# A nanobody against a GIY-YIG domain protein, swap by swap

The binder covers a largely nonpolar surface on a GIY-YIG domain-containing protein from Eubacteriales, where aromatic side chains from the strands meet leucines near the chain's end and an arginine from a helix.

Target: MYYVYILANATNVAIYTGVTRDLVRRVAQHRAHADPASYTARYDITKLVYFEATPSIQSAIAREKQIKSWSRKRKNALVNRRNPGWTDLYPTL

Starting nanobody: QLQLVESGGGLVQAGGSMRLSCAASRNIEFLLMGWHRQAPGKQRELVAKILFELAIYADSVKGRFTISRDNTKNTVYLQMNSLKVEDTAVYYCAARDMREKKTYWGQGTQVTVSS

Backbone model:
């Protein structure tokens, strides 16, 4: 399984969309600022607010591109379907 | 309130298989669902948990156990294969709403693996 995920900062103003095959490890890397020059490290975008699974890497890449192309309103609607409170999902994993 | 009822436990020989079920009294789609176990004289330990499509396993059961769920039946499952005597325990279903700090527990079902 491959995962398409969305991170947010503490205020839910900045978001980041990514793809990984190891969701827990990848989000841990974001939270530890493993790449301090990255967009997510510079804006402290570490709260896991959404994820979904896809069966193939090609489907995951296509889904990531699709989500990235959406308006912010549409991205928010996706998060709201599974996590209307925008609660950090990572600490319970 | 959320009620959880486990079923499917019993006696099985080592190397055998068993499937546990946990029926919930309400929709589980957005809940963190899990299985824990407690052997005599030991602390309760996580076996597996699932949120959406993400399943996470204790190292001792990886490759042998599979957690799954059916949201239309409000039911979570634990498929246990290649059972060992050390898997003998009371197995508990657990649920947590991501917005709450409270964990709901079932009453447990005994699994006994004989050699």
């Amino acid at each position: 399984m491959y995962y398409v995920y969305i991170l947010a900062n503490a205020t839910n103003v900045a978001i980041y969309t990514g793809v990984t095959r190891d969701l827990v490890r990848r989000v841990a890397q974001h939270r530890a600022h493993a790449d301090p020059a990255s967009y997510t490290a510079r804006y402290d975008i570490t709260k896991l607010v959404y994820f979904e699974a896809t069966p193939s890497i090609q489907s995951a890449i296509a889904r990531e591109k699709q989500i990235k192309s959406w308006s912010r309103k549409r991205k928010n609607a996706l998060v709201n379907r599974r996590n209307p409170g925008w609660t950090d999902l990572y600490p319970t994993l | 309130q959320l009620q959880l009822v486990e079923s499917g436990g019993g006696l099985v020989q080592a190397g055998g298989s068993m499937r546990l079920s946990c029926a919930a009294s309400r929709n589980i789609e957005f809940l963190l669902m899990g299985w824990h176990r407690q052997a005599p004289g030991k602390q309760r330990e996580l076996v597996a948990k699932i949120l959406f499509e993400l399943a996470i396993y204790a190292d001792s059961v990886k490759g042998r156990f599979t957690i799954s769920r059916d949201n239309t039946k409000n039911t979570v499952y634990l498929q246990m294969n290649s059972l060992k005597v050390e898997d003998t325990a009371v197995y508990y279903c657990a649920a947590r709403d991501m917005r709450e700090k409270k964990t709901y527990w079932g009453q447990g079902t005994q699994v006994t693996v004989s050699s």

Numbering is sequential along each chain. The binder's CDR2 loop supplies most of the starting interface, lying against target Tyr3, Phe51 and Leu93. Its Lys49 hydrogen-bonds to the backbone of target Thr92 and Leu93, and its Glu53 forms a salt bridge with target Arg82.

All structures and outcomes here come from computed predictions of the interface, and no affinity is measured. Each round applies one or more swaps to the incumbent, the best design so far.

## Round 1

What does L54F do, given that binder Leu54 rests against target Tyr3, Phe51 and Leu93?

Prediction: The modelled interaction gets much weaker, and the starting design stays. No reliable pose emerges, perhaps because a rigid ring is too bulky for this spot.

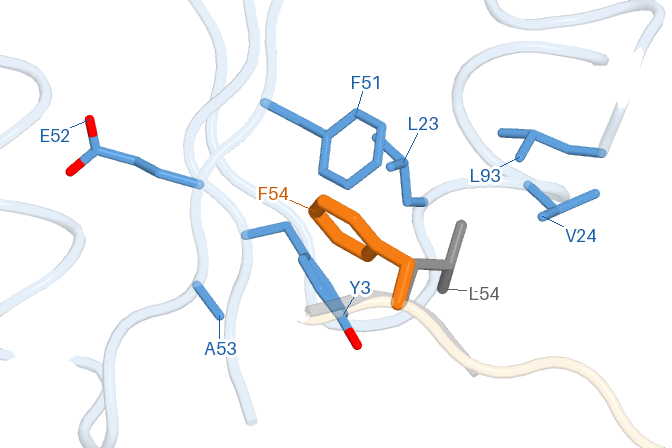
L54F laid onto the earlier pose, with the old side chain gray, the new one orange, and target residues including Tyr3, Phe51 and Leu93 blue. Each close-up shows one of several predicted models, with close polar atoms joined by dashes; the text counts only contacts that most of the models share.

## Round 2

Binder Phe30, in CDR1, leans on target Arg82. How does F30E fare?

Prediction: This variant is far less likely to bind, by the model, and cannot be placed with confidence. Glutamate could in principle pair with arginine, but nonpolar contact seems to matter more here.

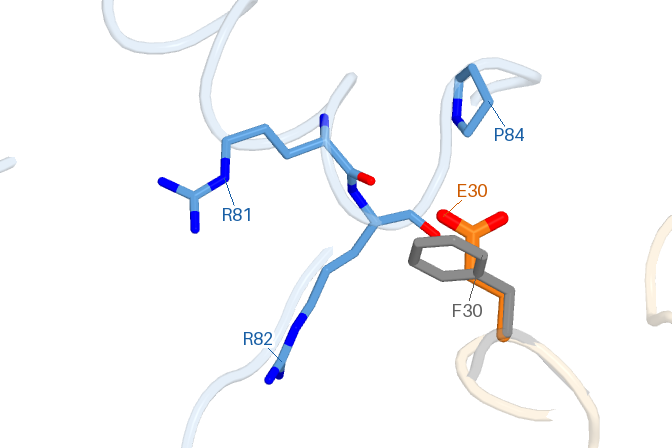
F30E laid onto the earlier pose, beside target Arg81, Arg82 and Pro84.

## Round 3

What if F30D replaces that same ring against target Arg82 with the shorter aspartate?

Prediction: The swap is predicted to destabilize the complex severely, so Phe30 stays. Again no dependable pose appears, suggesting that the acid's length is not the problem.

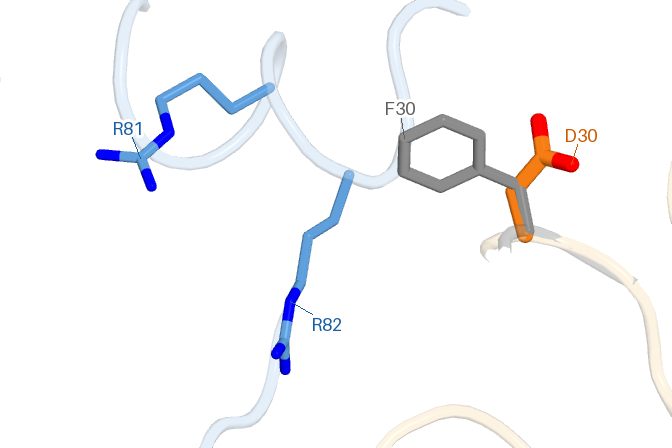
F30D overlaid on the earlier pose, with target Arg81 and Arg82.

## Round 4

Binder Phe52, in CDR2, touches target Phe51 and Arg82. What follows from F52W?

Prediction: The modelled interaction gets stronger, and this design becomes the incumbent. Tryptophan keeps those partners and also reaches target Tyr50 and Leu89. Its larger ring system probably covers nonpolar surface that phenylalanine leaves open.

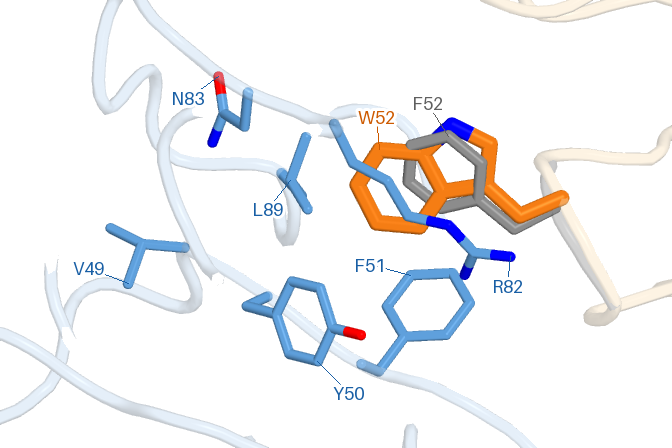
F52W among target Tyr50, Phe51, Arg82 and Leu89.

## Round 5

How does I56H play out, where the binder's CDR2 isoleucine meets target Leu93?

Prediction: Binding is less likely, by the model, and Ile56 stays. Histidine finds no lasting partner, and binder Lys49 stops packing against target Leu93. A polar ring may be a poor substitute for an aliphatic chain beside this leucine.

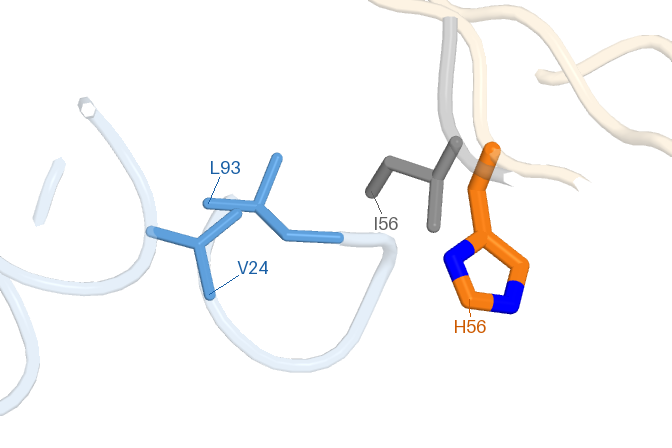
I56H with target Val24 and Leu93.

## Round 6

What happens when L54D puts a charge where binder Leu54 meets target Tyr3, Phe51 and Leu93?

Prediction: A large destabilization is predicted, and the swap is dropped. The model settles on no trustworthy pose. Burying a carboxylate among these side chains would probably strip away its water with little in return.

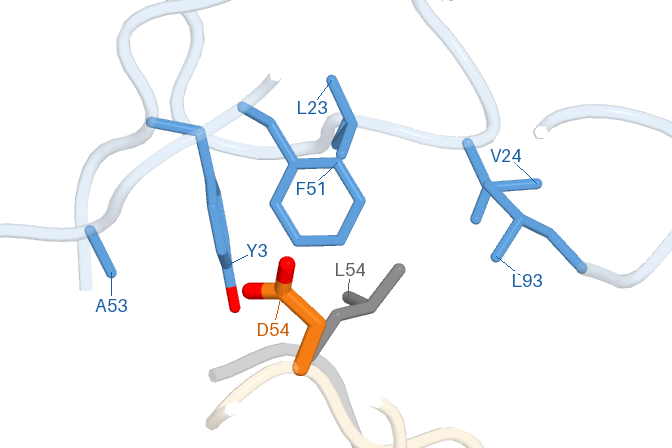
L54D laid onto the earlier pose, near target Tyr3, Phe51 and Leu93.

## Round 7

Binder Trp52 spans target Tyr50, Phe51, Arg82 and Leu89. What comes of W52G?

Prediction: The modelled interaction gets far weaker, so tryptophan stays. The binder's placement becomes uncertain, plausibly because glycine removes a broad packing surface and loosens the loop.

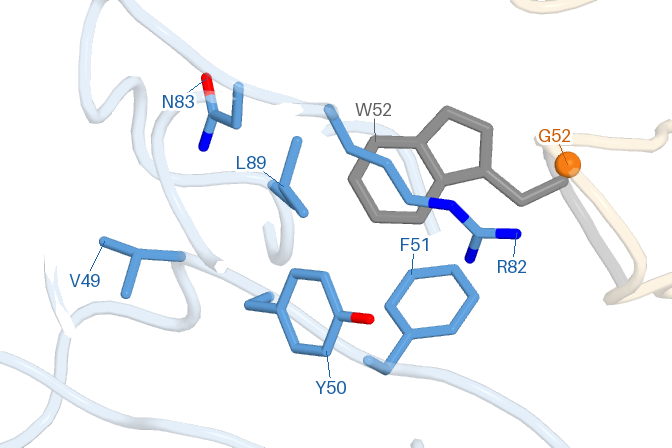
W52G overlaid on the earlier pose, with target Tyr50, Phe51, Arg82 and Leu89.

## Round 8

Binder Phe30 touches target Arg82, as does binder Trp52, which also meets target Tyr50, Phe51 and Leu89. What do F30K and W52F do together?

Prediction: The pair makes binding much less likely, by the model, and is discarded. No convincing pose remains. The variant is simply the starting design with Lys30, which implicates the lysine, possibly through repulsion from target Arg82, on top of giving up tryptophan.

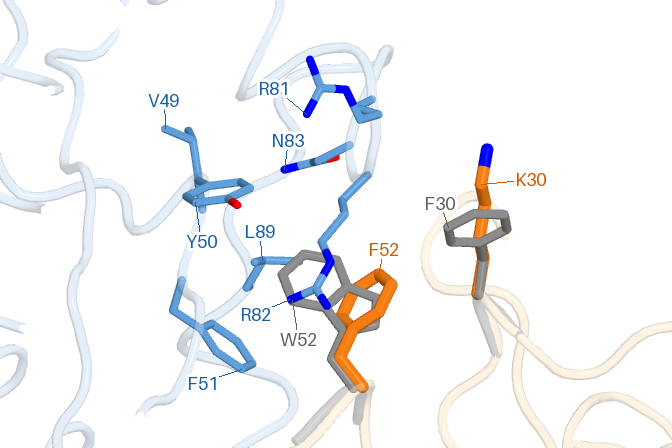
F30K and W52F laid onto the earlier pose, near target Phe51, Arg82 and Leu89.

## Round 9

How does L54I fare, exchanging the binder leucine against target Tyr3, Phe51 and Leu93 for its isomer?

Prediction: It is predicted to destabilize the complex greatly, and Leu54 stays. Isoleucine touches the same residues, but binder Lys49 loses both its packing and its backbone hydrogen bond with target Leu93. Branching closer to the backbone may shift the loop enough to disturb a neighbour.

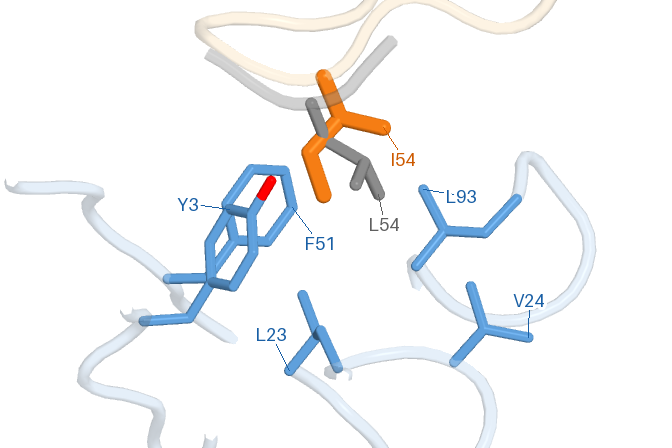
L54I among target Tyr3, Phe51 and Leu93.

## Round 10

What does F30L do to the design, with binder Phe30 lying against target Arg82?

Prediction: The variant is more likely to bind, by the model, and becomes the incumbent, carrying Leu30 and Trp52. Leucine also packs against target Arg82, so the contacts alone do not explain the gain. It may keep the nonpolar character that the charged replacements lack while fitting more easily than a ring.

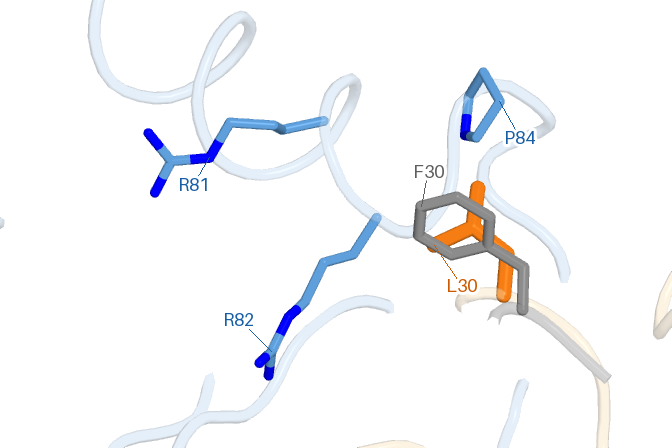
F30L beside target Arg81, Arg82 and Pro84.

## Round 11

In the incumbent, binder Arg99 of CDR3 rests on target Pro84. What is the effect of R99I?

Prediction: The modelled interaction is about as strong as before, and the incumbent stands. Isoleucine only grazes target Pro84 and Gly85, while binder Met98 loses touch with target Leu89. The arginine's contact apparently contributes little.

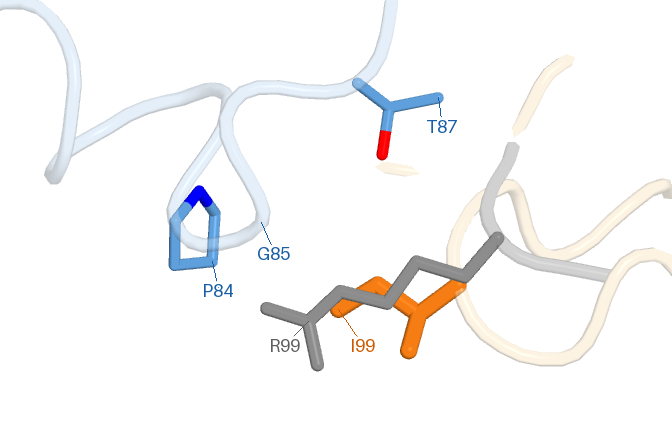
R99I with target Pro84, Gly85 and Thr87.

## Round 12

Binder Leu30 meets target Arg82, and binder Trp52 now covers target Tyr50, Phe51, Arg82, Asn83 and Leu89. What about L30F with W52L?

Prediction: Together they weaken the modelled interaction sharply, and neither is kept. No reliable pose is found. Since the round 4 design holds a pose with Phe30, the likelier cause is Leu52, which may be too small to stand in for tryptophan.

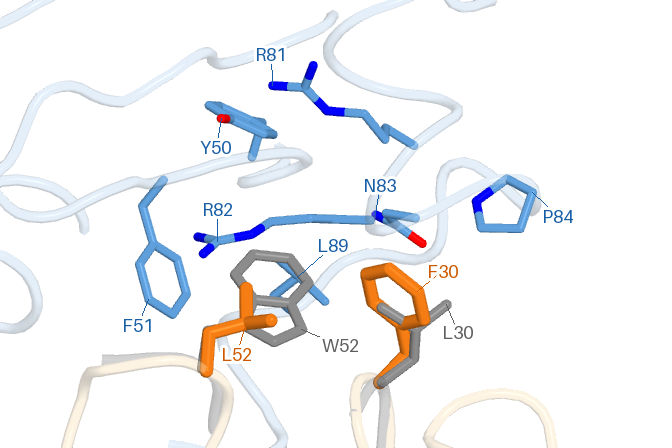
L30F and W52L overlaid on the earlier pose, with target Tyr50, Phe51, Arg82 and Leu89.

## Round 13

Binder Leu32, in CDR1, sits against target Thr92. What does L32N bring?

Prediction: The swap is predicted to destabilize the complex and is set aside. Asparagine still touches target Thr92 and hydrogen-bonds to its backbone, and binder Leu51 gains target Leu89. However, binder Lys49 loses its bond to target Thr92 and its packing against Leu93, and binder Leu30 leaves target Arg82. The new hydrogen bond may merely displace an existing one.

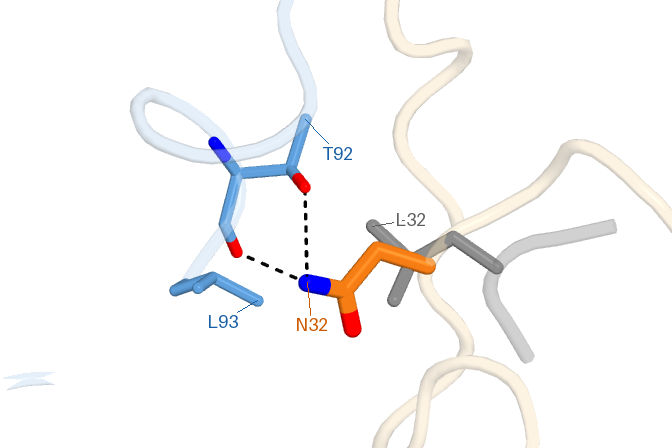
L32N beside target Thr92 and Leu93.

## Round 14

What happens when R99N replaces the binder arginine that lies on target Pro84?

Prediction: Binding is about equally likely, by the model, so Arg99 remains. Asparagine hydrogen-bonds to target Thr87 and the backbone of Gly85. These bonds perhaps only repay the ones given up with water.

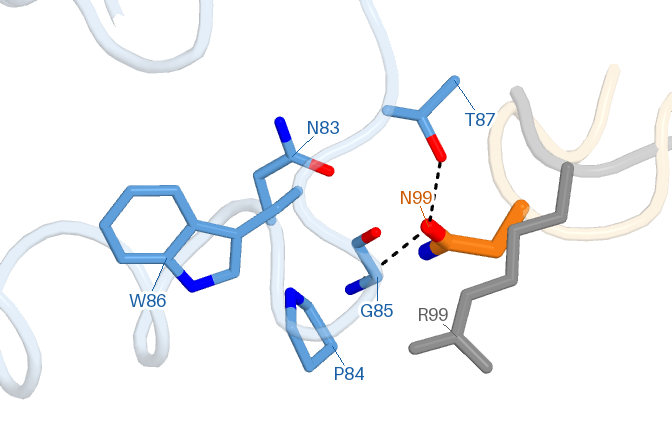
R99N with target Pro84, Gly85 and Thr87.

## Round 15

In CDR2, binder Leu51 touches target Phe51, and binder Ile56 touches target Leu93. How do L51F and I56M fare together?

Prediction: The modelled interaction gets much weaker, and the incumbent holds. The new ring reaches target Leu89 and Thr92 as well as target Phe51, but methionine only brushes target Leu93, and binder Lys49 no longer packs there. Looser contact with that leucine may outweigh the gains, though neither swap can be blamed alone.

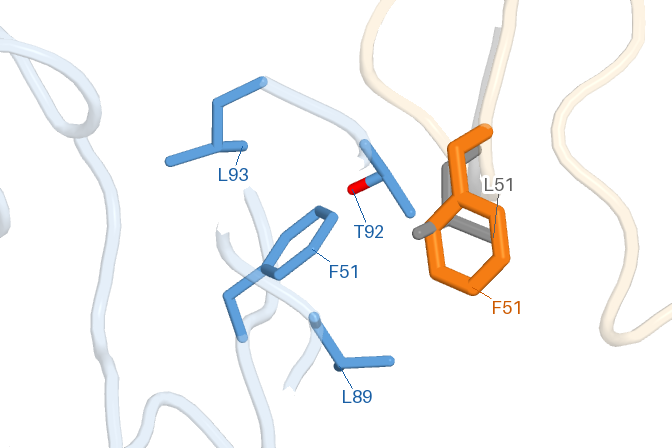
Binder swap L51F among target Phe51, Leu89, Thr92 and Leu93.

## Round 16

What does I56Y do where binder Ile56 meets target Leu93?

Prediction: By the model, the variant is far less likely to bind, and it is dropped. Tyrosine makes no persistent contact, and binder Lys49 again loses its packing against target Leu93. As with histidine, a ring seems ill suited to the space isoleucine fills.

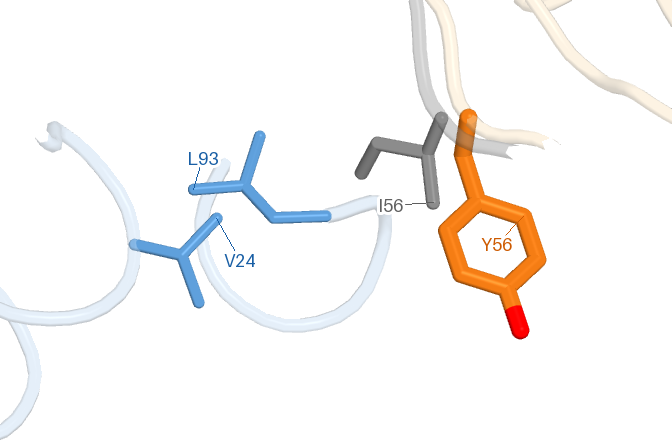
I56Y with target Val24 and Leu93.

## Round 17

Binder Leu54 contacts target Tyr3, Phe51 and Leu93, while binder Arg99 contacts target Pro84. What results from L54I plus R99E?

Prediction: The pair is predicted to destabilize the complex and is not kept. Binder Ile54 now meets target Phe51, Glu52 and Ala53, and binder Glu99 meets target Gly85 and Thr87. Binder Leu30 and Leu51 gain target Pro84 and Thr92, respectively, but binder Trp52 loses target Tyr50 and Asn83, and binder Lys49 stops packing against target Leu93. Round 9 makes Ile54 the likelier cause, although R99E is not tested alone.

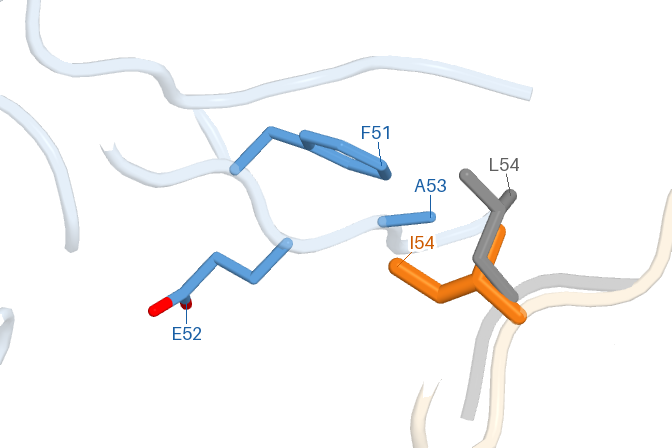
L54I with the old binder laid onto the new pose, near target Phe51, Glu52 and Ala53.

## Round 18

Binder Ala55, in CDR2, has no regular target partner, while Met98, in CDR3, lies against target Thr87 and Leu89. What do A55P and M98I do together?

Prediction: They are predicted to stabilize the complex, and both enter the incumbent. Proline just skims target Tyr3, isoleucine sits against target Leu89 and Thr92, and binder Leu51 gains target Leu89. Proline may stiffen CDR2, or isoleucine may fit more snugly, but their contributions cannot be separated.

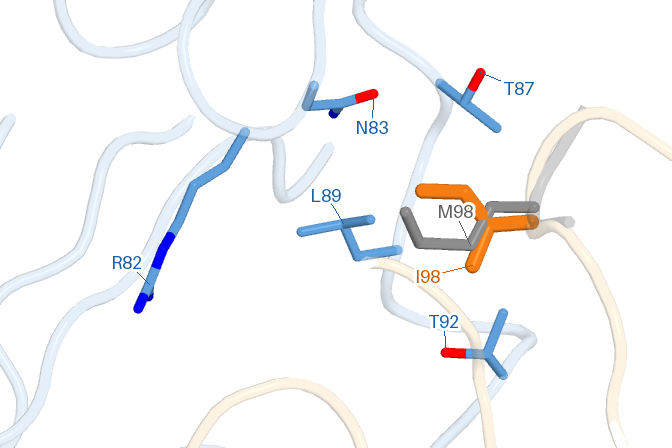
M98I with target Thr87, Leu89 and Thr92.

## What does this target want from a binder?

The best design carries F30L, F52W, A55P and M98I. Its modelled interaction is far stronger than the starting design's, and its interface is predicted with confidence.

Best design: QLQLVESGGGLVQAGGSMRLSCAASRNIELLLMGWHRQAPGKQRELVAKILWELPIYADSVKGRFTISRDNTKNTVYLQMNSLKVEDTAVYYCAARDIREKKTYWGQGTQVTVSS

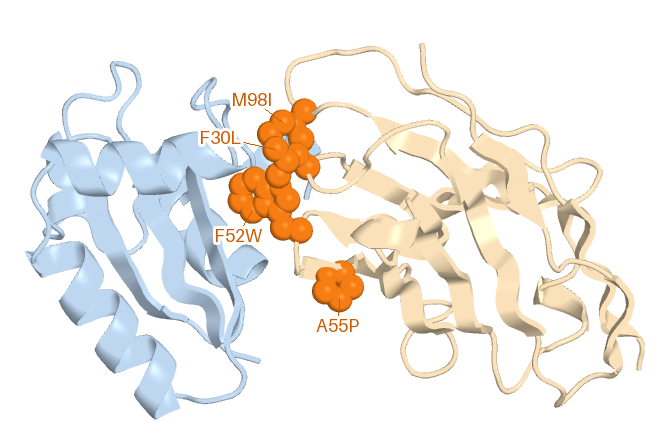
The whole final complex, with the target pale blue, the binder pale orange and the side chains that differ from the start as orange spheres.

The predictions favor closely fitted nonpolar side chains over target Phe51, Leu89 and Leu93. In the binder, that means a broad tryptophan at 52, leucine specifically at 54, and isoleucine at 56. They also favor leucine at 30 against target Arg82, retaining Leu32 and Leu51, and adding Pro55 and Ile98 as a pair.

Binder Lys49 appears worth protecting, since every variant seen to lose its packing against target Leu93 is predicted to be weaker. The salt bridge from binder Glu53 to target Arg82 persists, though no swap tests it. Binder position 99 tolerates isoleucine or asparagine without benefit.

The predictions argue against charge at binder position 30, an acid, ring or early branch at 54, smaller residues at 52, and rings at 56. Extra contacts and hydrogen bonds are best judged by what they cost the rest of the interface.